# Reading a nanobody interface on a Streptomyces sigma factor

The target is a sigma-70 family RNA polymerase sigma factor from Streptomyces, possibly one domain of it. Sigma factors guide bacterial RNA polymerase to promoters. The binder is a nanobody, a single antibody domain that usually grips its target through three loops, CDR1 to CDR3.

Target sequence: MRRARISDIRIGFEAFCEANREPYVRYAEKWIDDLAEARRCVEAVFDALEPRWVSVLGTQSPAARVWKDLRAEAAHRTPDVGSPAGKFHAVLRDDQADIVLLHHDLRLPLERAARLMGLDRPIAQALLRGAERDLSERFEA

Starting nanobody: QVQLQESGGGLVQPGGSLRLSCAASGTGGTLLLMGWYRQAPGKERELVASILLPDIIKYAESVEGRFTISRDNVKNTLYLQMNSLKPEDTAMYYCRDNLTDSWGQGTQVTVSS

Predicted complex (target, then binder):
Amino acid sequence: MRRARISDIRIGFEAFCEANREPYVRYAEKWIDDLAEARRCVEAVFDALEPRWVSVLGTQSPAARVWKDLRAEAAHRTPDVGSPAGKFHAVLRDDQADIVLLHHDLRLPLERAARLMGLDRPIAQALLRGAERDLSERFEA
Amino acid sequence: QVQLQESGGGLVQPGGSLRLSCAASGTGGTLLLMGWYRQAPGKERELVASILLPDIIKYAESVEGRFTISRDNVKNTLYLQMNSLKPEDTAMYYCRDNLTDSWGQGTQVTVSS
């Protein structure tokens, strides 16, 4: 019983990393524009997460906490040139920019994008609609 | 640095078609928040078509139904398909990144018999 608890925590961490690695790399690429560096970014996030996994599991939304760490790490590694992610983050709130990148640019279903960001689907949909409105108002022809 | 290079212009008869291409590099990698503009001699530059998000595309009234904006994210290229061309479509056509206000050097379209 107690021995299985440690094994279950490790299995849970590995499953989280496996499920999120590929979409996290695709997202990081929109900041970094270098696949090898985007992969290193994601692995650095997972390396920092591993010793804190149990603590992160105690939060209200583990996925949302890790997502914020991913965004911060990707932004930190981005040179001072425009990137697709930087373009949307310059004109939208960070969560709006991220949902637009995931759903419209990376073509993830909204439900998957929400899960990656640790958001409920109605919140993700409201973010997306708000981003569409804000872009339309800002860039009217 | 966003860099935009237009191509595909030329001389065409009325009723003809052309497809303009805009190769984007630098910060233009999403091919969103972009548009096509044109400037005829002696006139101000005007919007032809813009794409803000895949579902938010706007056309000038004068070209609606005849022109189509599209994008190829693999080639990182924005297109303008121009059908049923008229002499009044004669202009220099420019690709623009709306966020950075970056422009290409333009490609000439001339519609003449």
């Amino acid at each position: 019983m107690r021995r299985a608890r440690i094994s279950d925590i490790r299995i849970g961490f590995e499953a989280f990393c496996e499920a999120n690695r590929e979409p996290y790399v695709r997202y990081a690429e929109k900041w970094i524009d270098d696949l090898a560096e985007a992969r290193r970014c994601v692995e650095a996030v997972f390396d920092a997460l591993e010793p804190r996994w149990v603590s992160v599991l105690g939060t209200q939304s583990p996925a949302a906490r890790v997502w914020k760490d991913l965004r911060a790490e990707a932004a930190h590694r981005t040179p001072d040139v425009g990137s697709p992610a930087g373009k949307f983050h310059a004109v939208l709130r960070d969560d709006q920019a991220d949902i637009v990148l995931l759903h419209h640019d990376l073509r993830l279903p909204l439900e998957r994008a929400a899960r990656l960001m640790g958001l409920d689907r109605p919140i993700a949909q409201a973010l997306l609609r708000g981003a569409e409105r804000d872009l339309s108002e800002r860039f009217e022809a | 640095q966003v860099q935009l290079q237009e191509s595909g212009g030329g001389l065409v008869q009325p009723g003809g078609s052309l497809r303009l291409s805009c190769a984007a590099s630098g910060t233009g990698g999403t091919l969103l928040l972009m548009g096509w503009y044109r400037q005829a001699p002696g006139k101000e530059r005007e919007l032809v078509a813009s794409i803000l998000l895949p579902d938010i595309i706007k056309y000038a009234e004068s070209v609606e139904g005849r022109f189509t904006i599209s994008r190829d994210n693999v080639k990182n290229t924005l297109y303008l398909q121009m059908n049923s061309l008229k002499p009044e479509d004669t202009a220099m056509y420019y690709c623009r990144d709306n966020l950075t206000d970056s422009w290409g050097q333009g490609t000439q379209v001339t519609v003449s018999s």

Residues are numbered straight along each chain, not by an antibody scheme. Structures and outcomes alike are computed: a model predicts each complex and its interface is scored, with nothing measured.

In the starting model, the nanobody sits on helices and a nearby loop of the target. CDR1 places L33 against the target's K87, F88 and F139, while T30 rests on P84. In CDR2, L53 reaches F88, V100, H104 and L135, L52 touches L135 and F139, and I56 lies on E132. In CDR3, D97 forms a salt bridge with K87. The surface therefore mixes greasy patches with charge.

## L53→F

What happens when a flat aromatic ring replaces the leucine at CDR2's tip? L53→F is predicted to leave binding about the same, so the working design stays as it is. F53 keeps V100, H104 and L135, loses F88 and gains E132 as the pose shifts. The D97–K87 salt bridge disappears, but binder K58 now pairs with E140. That exchange of charge pairs may be why so little changes overall.

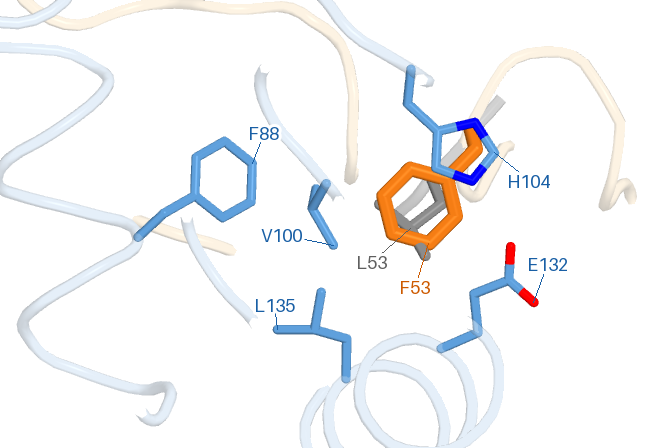
L53→F beside target residues F88, V100, H104, E132 and L135, with the old side chain gray, the new one orange and the target blue. The close-ups each come from a single predicted structure, whose polar contacts are dashed; the text counts only contacts that most of the models share.

## G29→S/D55→E/L99→R

Can CDR1, CDR2 and CDR3 each take a more polar or longer side chain at once? This mutant is a poorer predicted binder, and the working design is kept. Before, G29 and D55 make only slight contact with P84 and H104, while L99 lies against K87. The model finds no reliable placement for the new side chains. R99 would bring positive charge towards the positive K87, a plausible source of trouble, though the three replacements cannot be separated.

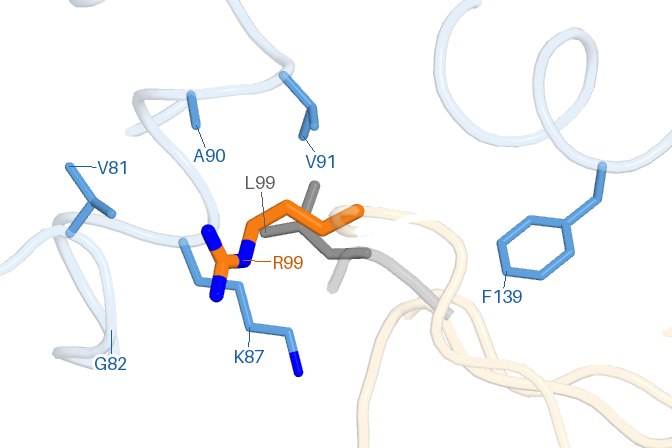
L99→R, with target residues V81, G82, K87, A90, V91 and F139.

## L33→E/I56→K/K58→Y

Would an acid at 33 suit the target's K87, with I56→K and K58→Y alongside? The calculation disfavors the combination, so nothing is carried forward. L33 originally touches F88 and F139 as well as K87, and a charged E33 probably pays a price beside those two rings. I56 starts on E132, and K58 barely reaches S136 and E140. None of the three new side chains is placed with confidence, so their separate effects stay unknown.

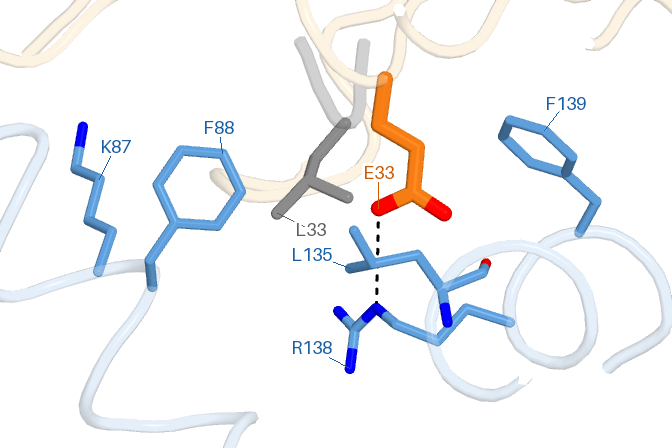
L33→E, with target residues K87, F88, L135, R138 and F139.

## L52→F/L53→Q/D97→N

What if CDR2 changes its greasy pair while CDR3 gives up a charge? This mutant is expected to hurt binding, and the working design is unchanged. L52 and L53 begin on a largely nonpolar patch that includes L135, and D97 pairs with K87. The new contacts cannot be read reliably. Asparagine carries no charge, so N97 cannot keep the salt bridge, which may contribute to the loss.

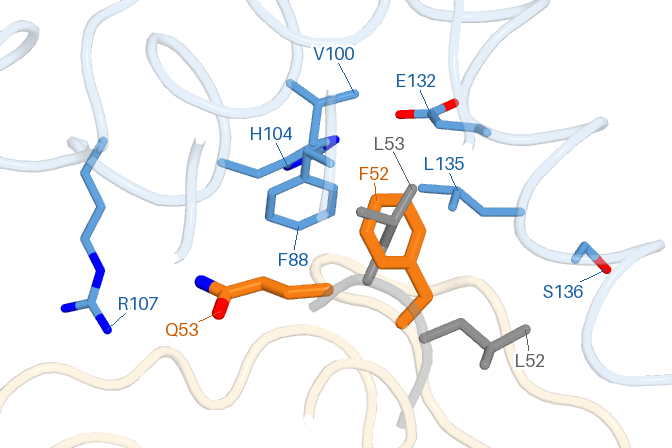
L52→F and L53→Q, with target residues F88, V100, H104, R107, E132, L135 and S136.

## G29→T/L33→Q/P54→I

Is a polar but uncharged residue tolerated at 33, together with G29→T and P54→I? The mutant is predicted to destabilize the complex and is set aside. Q33 replaces a leucine that touches F88 and F139, and its polar amide is probably a poor match for those rings. G29 has little contact to lose, whereas P54 starts against H104. Again the model gives no dependable view of the new contacts, and no single replacement can be blamed.

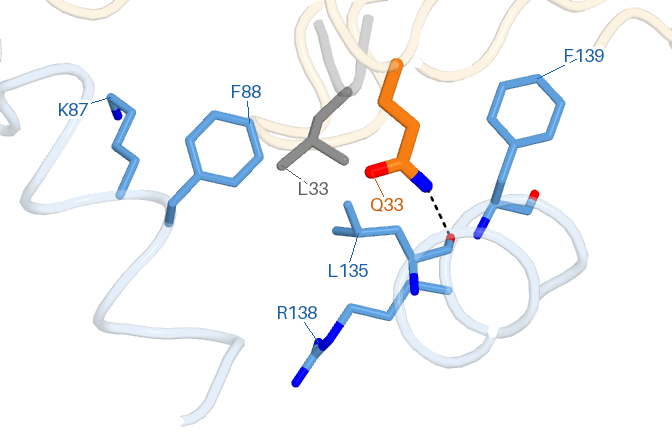
L33→Q, with target residues K87, F88, L135, R138 and F139.

## I56→V

Does trimming one carbon from a CDR2 side chain matter? I56→V is favored by the calculation, and the working design now carries V56. Valine stays on E132, just as isoleucine did. The visible gain is elsewhere: K58 forms a salt bridge with the target's E140. That added charge pairing may account for the improvement, since the contact at 56 itself hardly differs.

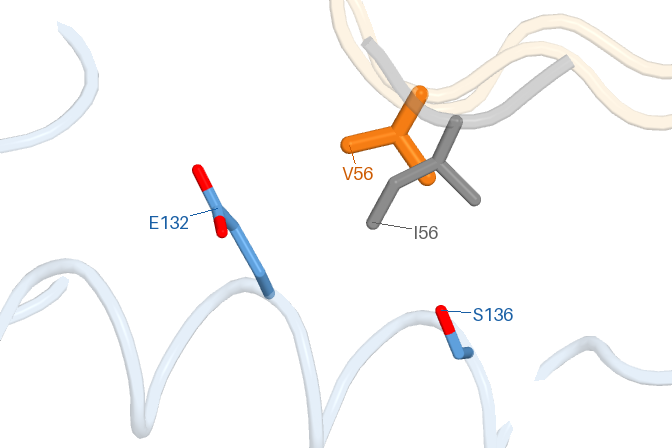
I56→V, with target residues E132 and S136.

## G28→H/D55→Y/V56→F

Can three larger side chains broaden the contact? They make a poorer predicted binder, so V56 and its neighbors stay. Locally there are gains: H28 touches the target's D33, S83 and P84, Y55 hydrogen-bonds to E132 where D55 had faced a like charge, and F56 adds S136. Yet the D97–K87 and K58–E140 salt bridges both vanish, and L52 leaves L135. Losing two charge pairs plausibly outweighs the added surface.

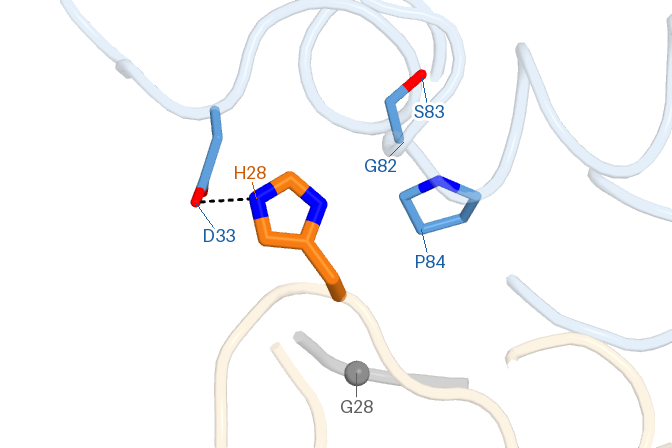
G28→H, with the old binder laid onto the new pose and target residues D33, G82, S83 and P84 drawn.

## G28→H/L32→D/N98→L

What if histidine enters CDR1 alongside L32→D, while CDR3 turns greasier through N98→L? This mutant is a far better predicted binder, and all three replacements join the working design. H28 touches G82, S83 and K87. D32 retains the backbone hydrogen bond to K87 and the contact with F88 that L32 had. L98 covers R138 and F139, where N98 met only F139, and the side chain of Y37 now bonds to F139's backbone. A nonpolar L98 probably suits F139 better than asparagine, but the pose also shifts and the credit is shared.

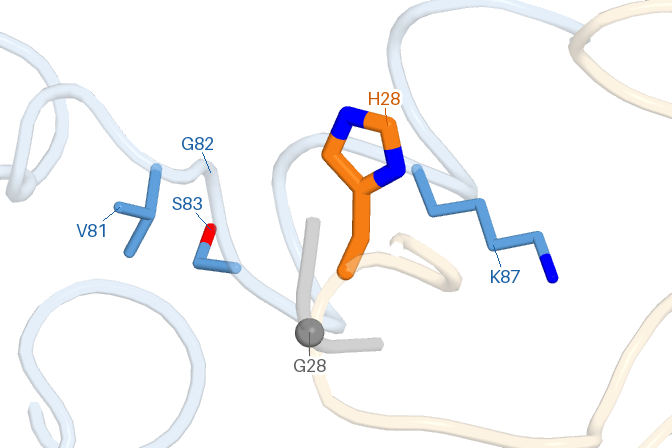
G28→H, with the old binder laid onto the new pose and target residues V81, G82, S83 and K87 drawn.

## L53→T

Can a smaller, partly polar residue stand in for L53? Alone, L53→T is disfavored, and leucine remains. T53 touches F88 and H104 but gives up V100 and L135, and H28 loses K87. D32 also ends up near the like-charged D105. In this setting, the loss of nonpolar contact is a reasonable explanation.

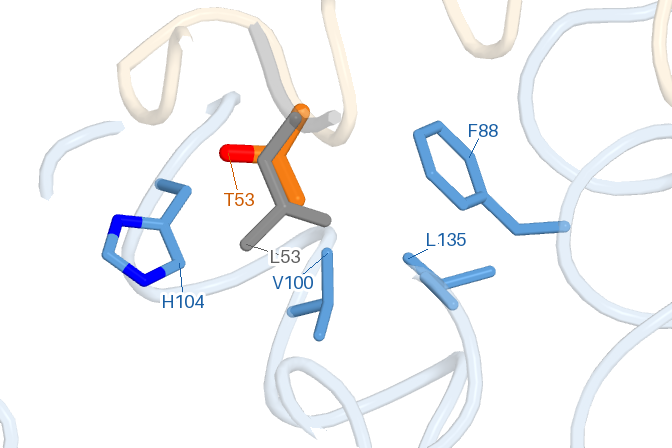
L53→T, with target residues F88, V100, H104 and L135.

## D55→Y

Would an aromatic ring at 55 reach more of the target? D55→Y is predicted to destabilize the complex strongly, so D55 stays. The aspartate has a hydrogen bond to H104, while Y55 touches H104 and R107 and bonds to R107. Those local contacts look richer and do not explain the result. Losses lie farther away: H28 leaves S83, T30 leaves P84 and L99 leaves V91.

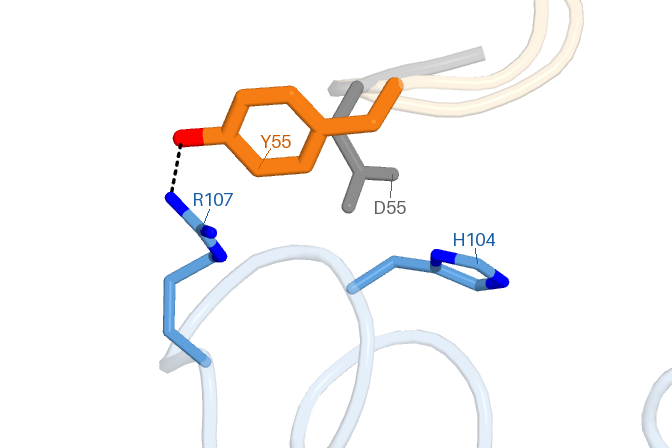
D55→Y, with target residues H104 and R107.

## H28→N/L33→M/L98→M

Are near relatives of these side chains interchangeable? The calculation strongly disfavors this mutant, and the working design holds. N28 gains a hydrogen bond to G82's backbone, and M33 keeps K87, F88 and L135. M98, however, touches F139 but no longer R138, while Y37 and L47 lose their contacts with F139. Weaker packing around that ring may be part of the cost, though the replacements came together.

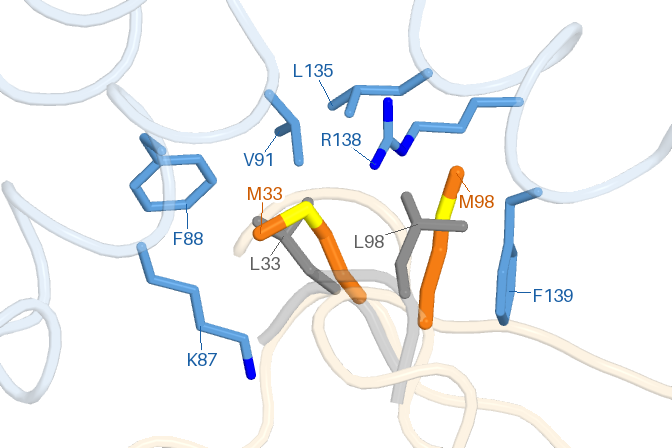
L33→M and L98→M, with target residues K87, F88, V91, L135, R138 and F139.

## D32→F/L33→K/K58→N

What if CDR1 swaps its acid for a ring and its leucine for a base, with K58→N in CDR2? The result is a much poorer predicted binder, and nothing is adopted. The nanobody settles in a different pose: F32 meets H104, E132 and L135, K33 bonds to H104, and N58 bonds to D105. In the old pose, K33 would sit by the positive K87, so repulsion may help push the binder away.

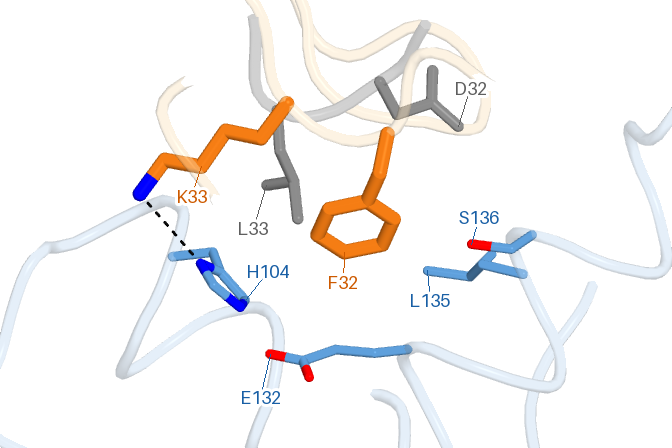
D32→F and L33→K, with the old binder laid onto the new pose and target residues H104, E132, L135 and S136 drawn.

## V56→F

Does a large ring at 56 do better without other changes? V56→F is expected to hurt badly, so valine stays. V56 barely reaches H104, while F56 covers both H104 and E132. Despite that gain, H28 loses S83 and K87, and T30 loses P84. The ring's bulk may disturb the fit of the wider interface.

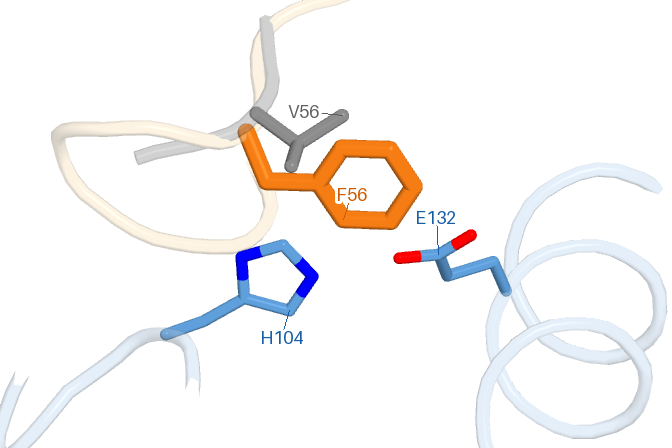
V56→F, with target residues H104 and E132.

## T30→D

Could an acid at 30 exploit nearby K87? T30→D is a poorer predicted binder, and threonine is retained. The backbone hydrogen bond to K87 survives, but the contacts with P84 and K87 made by T30 do not. D30 instead lies near D105, and repulsion between the two acids is a likely penalty. D32 also loses its backbone bond to K87.

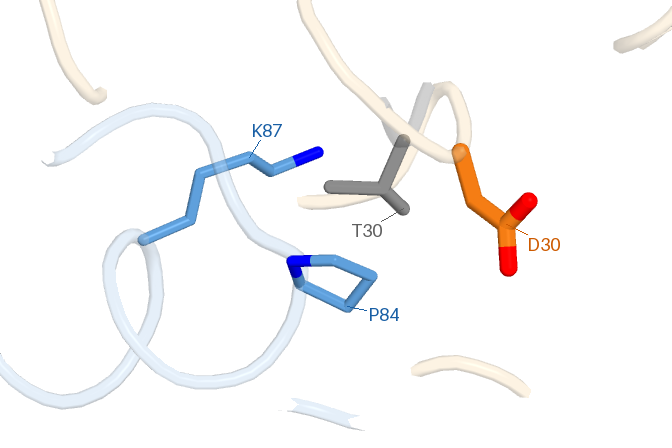
T30→D, with target residues P84 and K87.

## I51→V/P54→S/D55→I

Can CDR2 be reworked at three neighboring positions? The calculation disfavors this mutant, leaving the working design alone. V51 barely touches F139, as I51 did. S54 loses F88, H104 and D105, leaving only slight contact with R107, and I55 keeps H104 without the hydrogen bond. L52 gains F88 and V100 as the pose shifts, but H28 and T30 lose contacts. Serine's smaller side chain may offer too little packing at 54.

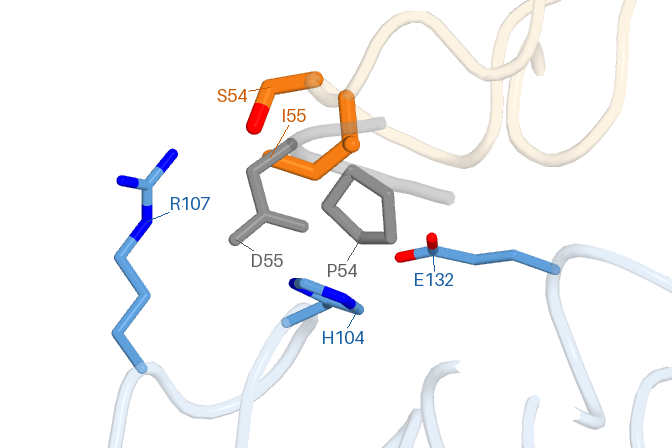
P54→S and D55→I, with the old binder laid onto the new pose and target residues H104, R107 and E132 drawn.

## H28→G/T30→D/L53→S

How much does the interface depend on side chains at 28, 30 and 53? This mutant is predicted to be far worse, and it is dropped. G28 has no steady contact, D30 keeps only its backbone bond to K87, and S53 touches F88 but not V100, H104 or L135. The D97–K87 salt bridge goes too. Smaller side chains at 28 and 53 probably leave too little contact, though their shares cannot be separated.

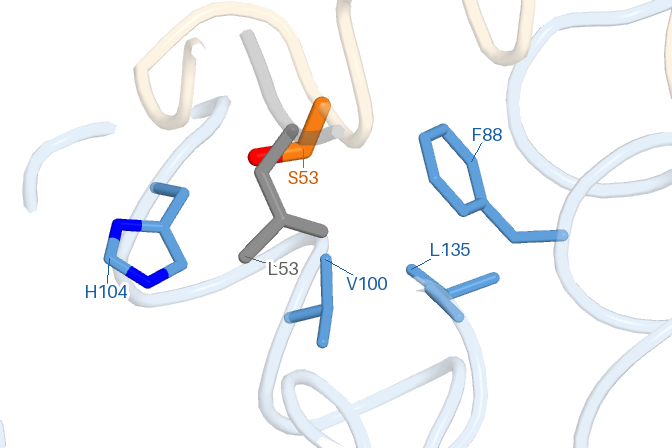
L53→S, with target residues F88, V100, H104 and L135.

## L52→V/L53→T/D55→Y

Can T53 and Y55, each unfavorable alone, work beside a smaller V52? Together they are predicted to stabilize the complex, and all three enter the working design. V52 rests on F88 and L135. T53's side chain bonds to H104's backbone and touches D105, while Y55 lies on R107. Elsewhere, V56 meets H104 and R96 bonds to A141's backbone, although H28 loses S83 and K87. The smaller residues at 52 and 53 may let CDR2 accommodate the tyrosine, but L52→V was not tested alone.

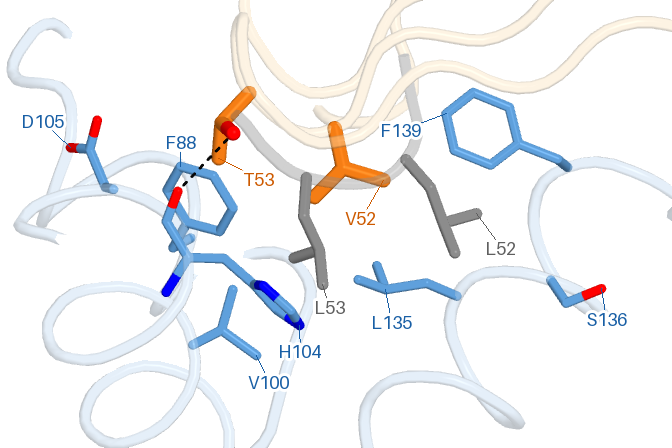
L52→V and L53→T, with target residues F88, V100, H104, D105, L135, S136 and F139.

## V52→Q

Can position 52 turn polar? V52→Q is strongly disfavored, and V52 stays. Q52 bonds to S136 and touches F139 but abandons F88 and L135. D32 gains a salt bridge with K87 while losing its backbone bond there, and T30 leaves P84. A polar amide is probably a poor substitute for valine on this greasy patch.

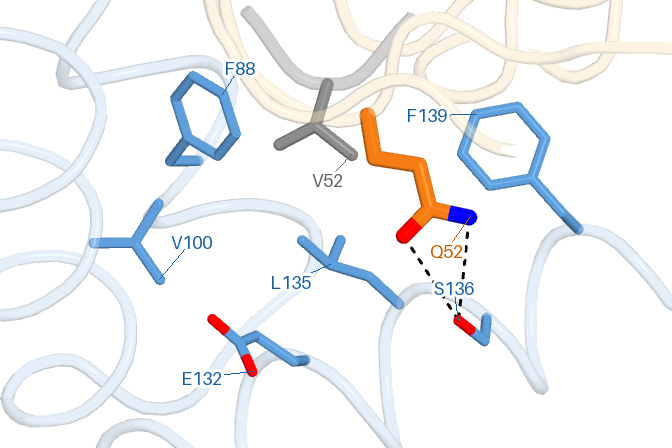
V52→Q, with target residues F88, V100, E132, L135, S136 and F139.

## The best design and what this target wants

The best design overall carries H28, D32, V52, T53, Y55, V56 and L98, and is predicted to bind far better than the starting nanobody.

Final nanobody: QVQLQESGGGLVQPGGSLRLSCAASGTHGTLDLMGWYRQAPGKERELVASIVTPYVIKYAESVEGRFTISRDNVKNTLYLQMNSLKPEDTAMYYCRDLLTDSWGQGTQVTVSS

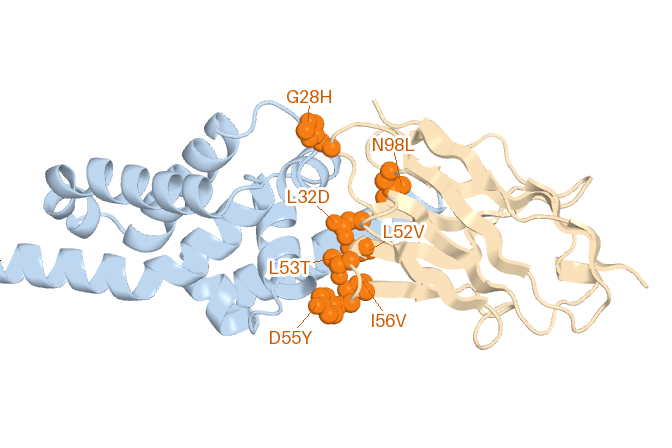
The whole final complex, with the target pale blue, the binder pale orange and the side chains that differ from the start shown as orange spheres.

The predictions favor a nonpolar core flanked by polar and charged contacts. In the final model, binder L33 touches K87, F88, V91 and L135. Every mutant that replaces it with E, Q, K or M fares worse, but always in company, so keeping leucine is sensible rather than proven. V52 covers F88 and L135, and the lone switch to glutamine argues clearly against that polar side chain. L98 covers R138 and F139; it arrived in a strongly favored group, and its exchange for methionine came in a disfavored one.

Around this core, D97 pairs with K87, so an acid there looks useful. T30 rests on P84 and bonds to K87 through its backbone, while an aspartate at 30 is disfavored alone. At 56, small valine beats isoleucine in the original setting, and phenylalanine hurts in a later one.

The CDR2 tip depends on context. T53 and Y55 are unfavorable singly but favored together with V52, where T53 bonds to H104's backbone and Y55 meets R107. H28 is less certain: it came in with a favored group, yet the final model shows no firm contact for it.

For a new binder, the predictions favor leucine or valine facing F88, L135 and F139, an acid near K87, and polar contacts towards H104. They advise against polar residues in the greasy core, extra acids near D105 and a bulky ring at 56, and they suggest testing CDR2 changes together as well as singly.